Engineer: The target is the DUF3343 domain-containing protein from Tissierellia: MREEKYYIVILESKNHAVQLIYILENLGYKRFRLISAPCQIRAGCDFGIEFKNLSDLKIIKNETNRLNTKIKGIYSIERKNKKKIIRKLNHLI

The starting nanobody, numbered sequentially rather than by an antibody scheme, is: QVQLVESGGALVQPGGSLRLSCAASGFISGITGSRWYRQAPGKEREWVAGIIYDRNYISYEDSVKGRFTISRDDARNTVYLQMNSLKPEDTAVYYCAKARMLRLFRVYDYWGQGTQVTVSS

Analyst: Every structure and outcome here is a computed prediction, not a measurement.

Engineer: Any binding benefit from R35->G/I58->F in the nanobody?

Analyst: None, it's a large predicted liability. R35 in CDR1 rests against target L27 and G28, while I58 in CDR2 makes a backbone hydrogen bond to target R66. The variant has no reliable placement. Losing the arginine's packing may matter, but neither substitution is isolated.

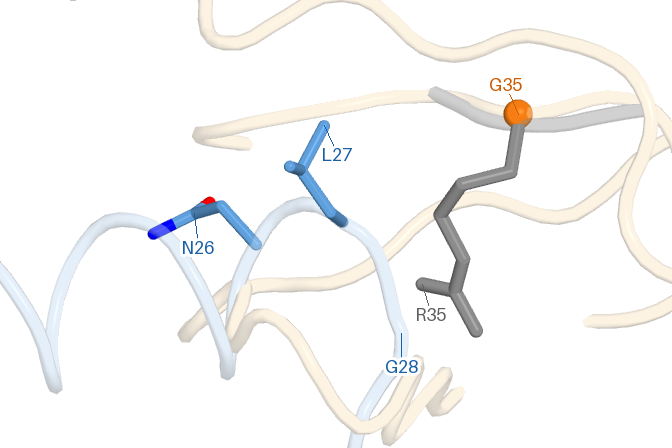
R35->G is overlaid on the baseline pose, old side chain gray and new orange, with target N26, L27 and G28 in blue. Here and below, any dashes link polar atoms that lie close in one sampled model; only those that persist from model to model count as bonds in the text.

Engineer: Say whether I52->E raises binding.

Analyst: It doesn't; predicted binding falls sharply. I52 in CDR2 nestles among target Y22, I23, N26 and L27. Glutamate yields no convincing complex, probably because burying a charge in this largely nonpolar patch is costly.

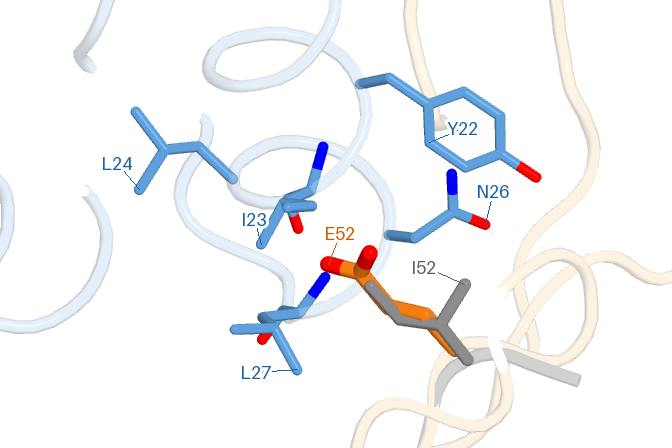
I52->E is overlaid near target Y22, I23, N26 and L27.

Engineer: Could T32->H give the binder a tighter hold?

Analyst: No, a much looser hold is expected. T32 in CDR1 hydrogen-bonds to target N26. With histidine the docking becomes uncertain, perhaps because the ring is too bulky for this spot.

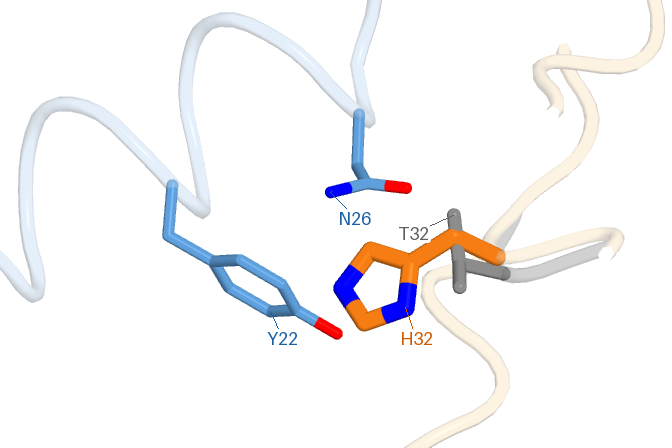
T32->H is overlaid beside target Y22 and N26.

Engineer: I'm worried D54->N/V107->L might wreck binding. Should I be?

Analyst: Yes, binding is predicted to worsen greatly. D54 in CDR2 touches and hydrogen-bonds to target Y22. V107 in CDR3 lies against target E25 and makes backbone hydrogen bonds to E25 and K30. No dependable structure emerges, and this trial alone can't apportion blame.

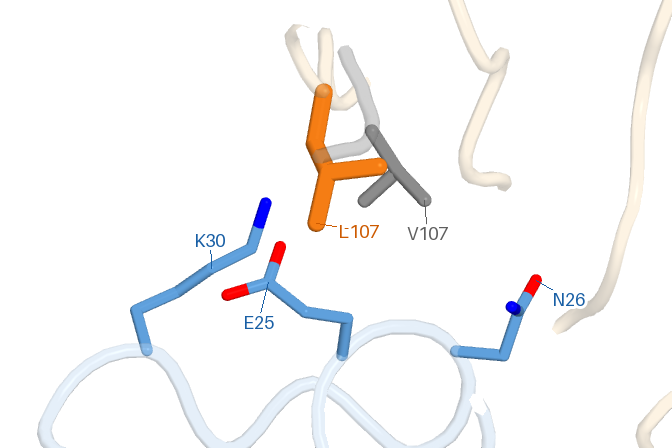
V107->L is overlaid near target E25, N26 and K30.

Engineer: Any benefit from T32->I?

Analyst: None, it's a major predicted setback, with no trustworthy binding arrangement. Isoleucine keeps threonine's branching but lacks the hydroxyl that bonds to target N26. Together with histidine, this suggests the position prefers something small and polar.

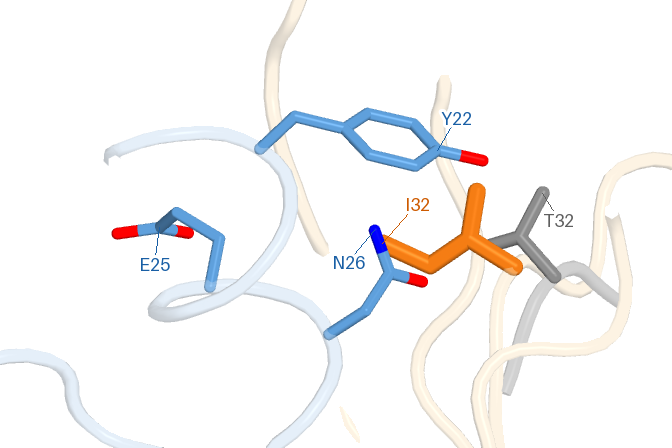
T32->I is overlaid beside target Y22, E25 and N26.

Engineer: Tell me whether T32->S/S59->D raises binding.

Analyst: It doesn't; predicted binding is flat, so the baseline stays. S32 keeps the bond to target N26. In CDR2, D59 trades serine's hydrogen bond to target E63 for a negative charge beside that glutamate. Binder R55 gains packing with target Q19 and I23, and binder Y57 with target L27. Meanwhile binder R35 leaves target G28, and framework W47 loses its bond to target L27's backbone. The gains and losses may cancel.

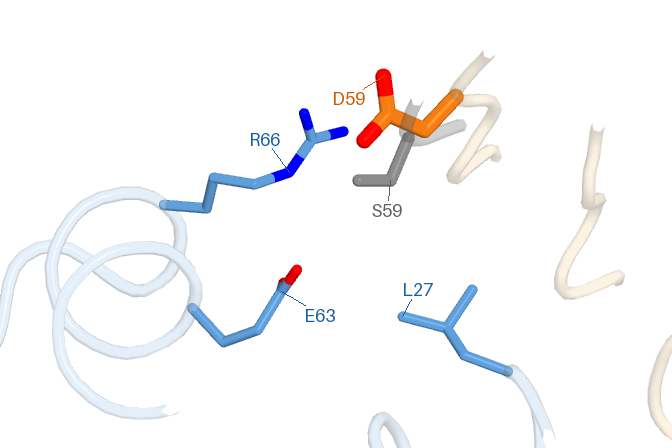
S59->D is shown with target L27, E63 and R66.

Engineer: Could D54->N/V107->N tighten the hold?

Analyst: No, the modelled hold is far looser. One substitution removes a charge beside target Y22, and the other puts an amide where valine meets target E25. The complex is too uncertain to show which matters.

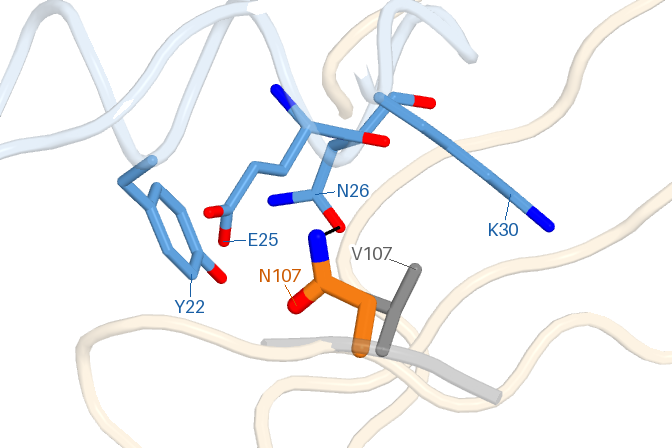
V107->N is shown with target Y22, E25, N26 and K30.

Engineer: Should I worry about I52->K/Y57->E?

Analyst: Yes, predicted binding collapses, leaving no clear pose. Y57 in CDR2 lies against target I23, E63 and R66, hydrogen-bonding to the latter two. Glutamate removes that ring and might repel target E63, while lysine brings a charge to I52's nonpolar patch. Either could be responsible.

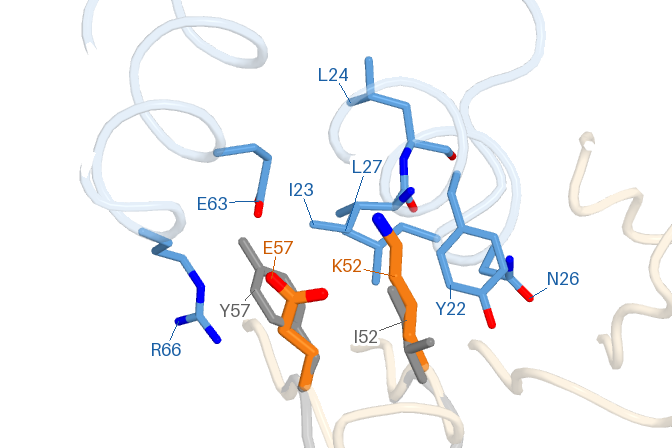
I52->K/Y57->E is overlaid near target Y22, I23, L27, E63 and R66.

Engineer: Does A99->L bring any benefit?

Analyst: None, it's a severe computed liability. A99 in CDR3 only grazes target N26, and the leucine variant can't be placed reliably. That light contact may reflect a space too tight for a larger side chain.

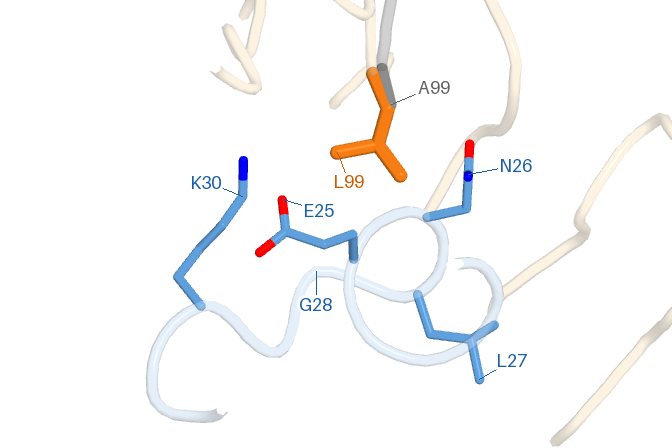
A99->L is overlaid near target E25, N26, L27 and G28.

Engineer: Say whether V107->L alone raises binding.

Analyst: It doesn't; predicted binding drops steeply. Leucine adds just one carbon where valine meets target E25, yet no credible complex results. The contacts don't explain why, but on this baseline the substitution is enough to account for the failure of D54->N/V107->L.

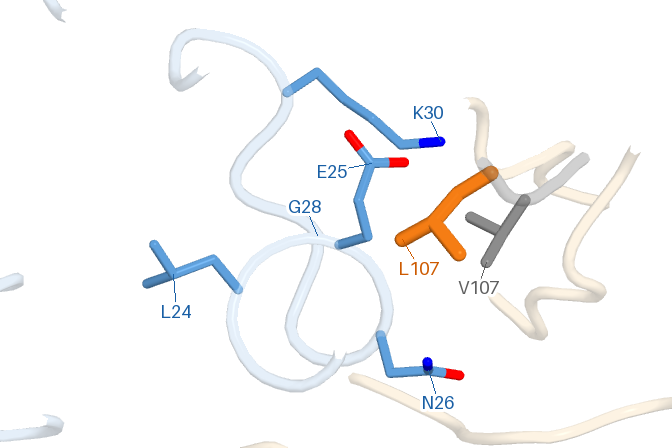
V107->L is overlaid beside target E25, N26, G28 and K30.

Engineer: Could I51->W/M101->W/D109->W give a firmer grip?

Analyst: No, a far weaker one is predicted, with the docking unresolved. I51 in CDR2 brushes target L27. In CDR3, M101 sits against target Y22 and D109 forms a salt bridge with target K30. Added bulk or the lost charge pair could explain the result.

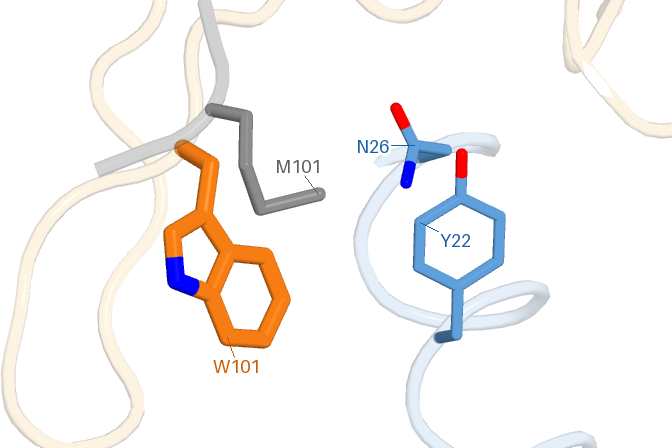
M101->W is overlaid near target Y22 and N26.

Engineer: I'm worried G33->S/I58->Q might hurt binding. Should I be?

Analyst: No, it's predicted to enhance it, and this becomes the baseline. G33 in CDR1 hardly reaches target N26, whereas serine fits against it and hydrogen-bonds to both its side chain and backbone. Q58 retains the backbone bond to target R66. Binder Y57 and V107 lose hydrogen bonds to target R66 and K30 respectively, and binder R35 now lies near the like-charged K30. Serine's new bonds are a plausible source of the gain, though the substitutions aren't separated.

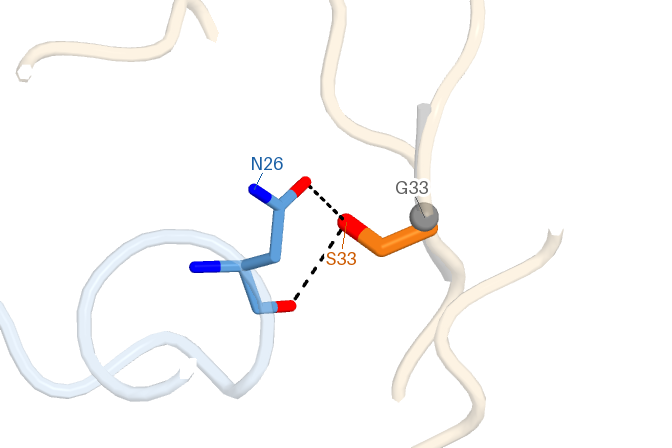
G33->S is shown with target N26.

Engineer: Any binding benefit from D54->N by itself?

Analyst: No predicted benefit, no harm, and it isn't kept. Asparagine preserves both the packing and the hydrogen bond with target Y22, so the negative charge seems dispensable on this baseline.

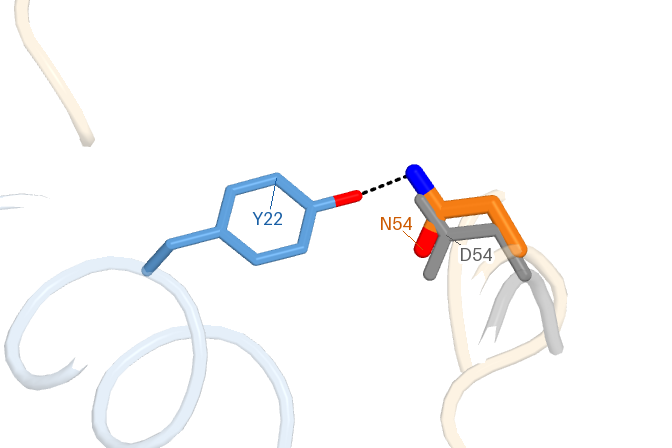
D54->N is shown with target Y22.

Engineer: Tell me whether I52->S/S59->K/V107->R improves binding.

Analyst: It doesn't; computed binding is far worse, with no settled pose. Serine shrinks the side chain covering target I23, N26 and L27. Long, positive side chains replace S59, which meets target L27 and E63, and V107, which meets target E25. Having glutamates nearby doesn't rescue the combination, perhaps because too much packing is disturbed.

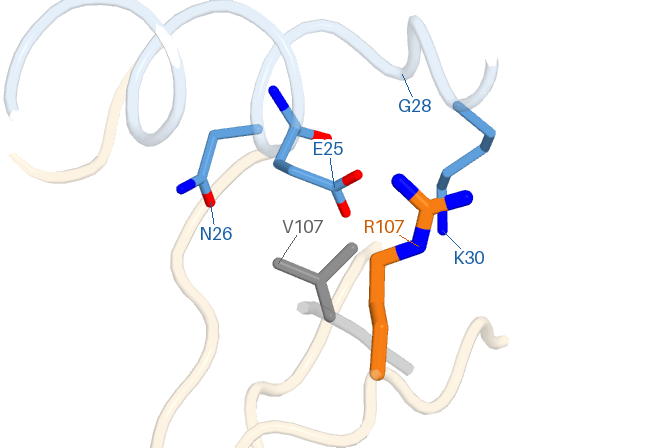
V107->R is overlaid near target E25, N26, G28 and K30.

Engineer: Could S33->Y/S59->P strengthen the hold?

Analyst: No, it's expected to loosen drastically, and the binding geometry is unclear. These serines hydrogen-bond to target N26 and E63 respectively. Tyrosine may crowd the first site, while proline removes the hydroxyl at the second and may distort the backbone.

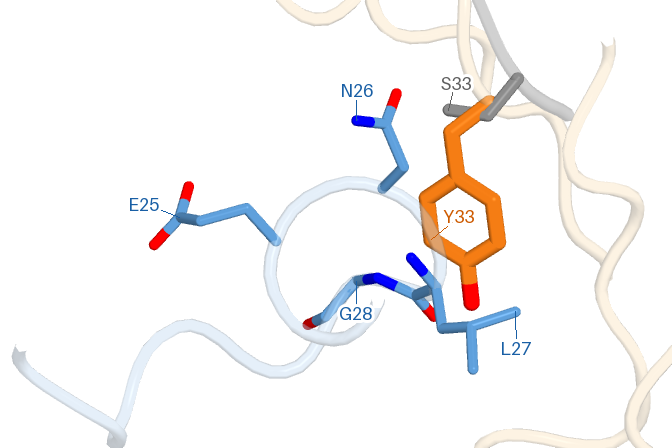
S33->Y is overlaid beside target E25, N26, L27 and G28.

Engineer: Is G50->T a cause for worry?

Analyst: No, it seems to leave predicted binding alone, so the baseline stands. Threonine in CDR2 presses against target L27, which glycine only skims, and binder Y57 gains contact there too. However, binder S59 loses its packing with that leucine, and W47 its bond to the leucine's backbone. It looks like an even trade.

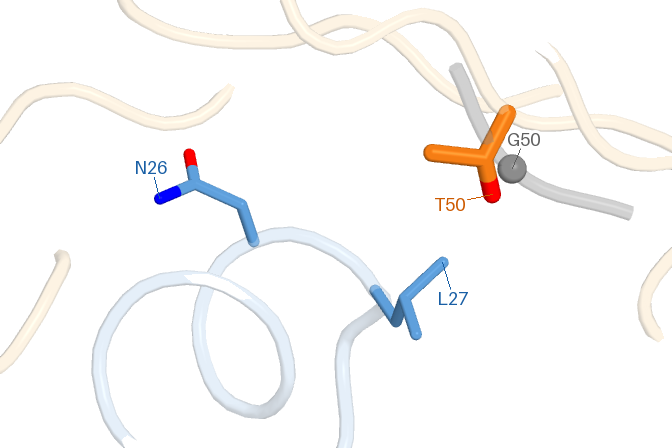
G50->T is shown with target N26 and L27.

Engineer: Any benefit from T32->N?

Analyst: Yes, a predicted benefit, and it's carried forward. The hydrogen bond moves from target N26 to Y22. Binder W47 and Y57 gain packing with target L27 and L67 respectively, and binder R35 no longer sits close to target K30. With binder S33 already engaging target N26, a compact polar neighbor may be more useful bonding to Y22.

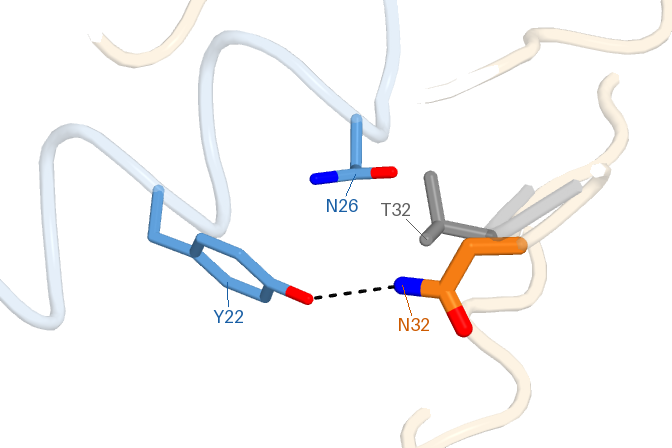
T32->N is shown with target Y22 and N26.

Engineer: Say whether R55->I/R103->W/V107->L raises binding.

Analyst: It does in the prediction, making this the new baseline. I55 in CDR2 keeps arginine's contact with target Y22 and adds I23, a natural partner for a nonpolar side chain. Position 103 in CDR3 has no consistent target contact before or after. V107 by now only grazes target E25, N26 and K30, while leucine settles against E25 and N26. Framework Y60 gains a backbone hydrogen bond to target N62, and binder F105 loses contact with target V18.

No single substitution can take the credit. V107->L alone is very damaging to the starting design, so the other changes may have made room for it.

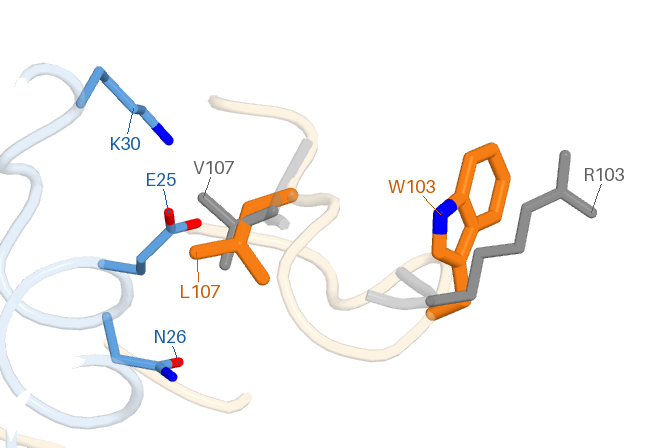
V107->L and R103->W are shown with target E25, N26 and K30.

Engineer: Which design is best overall?

Analyst: The one carrying T32->N/G33->S/R55->I/I58->Q/R103->W/V107->L, predicted to bind far better than the start: QVQLVESGGALVQPGGSLRLSCAASGFISGINSSRWYRQAPGKEREWVAGIIYDINYQSYEDSVKGRFTISRDDARNTVYLQMNSLKPEDTAVYYCAKARMLWLFRLYDYWGQGTQVTVSS

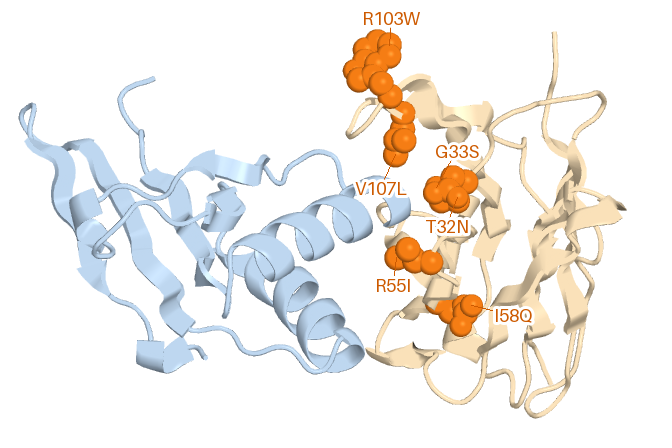
The whole final complex is shown with the target pale blue, the binder pale orange and the substituted side chains as orange spheres.

Engineer: What does this target want from a binder?

Analyst: The predictions favor close coverage of the target helix bearing Y22, I23, N26 and L27. That means small hydrogen-bonding side chains at binder positions 32 and 33, nonpolar ones at 52 and probably 55, and aspartate or asparagine at 54. In the best model, binder Y57, S59 and the backbones of 58 and 60 engage the target helix spanning N62 to L67. Binder R35 and W47 cover target L27 and the following loop. In CDR3, nonpolar M101, L104, F105 and L107 lie along the first helix, while D109 pairs with target K30.

The predictions disfavor charge at binder position 52, histidine or isoleucine at 32, and added bulk at 99. Combinations that strip R35, Y57 or D109, or put a ring at 33, also fare badly. Leucine at 107 is favored only in the right company, so a substitution is worth judging again when the rest of the interface changes.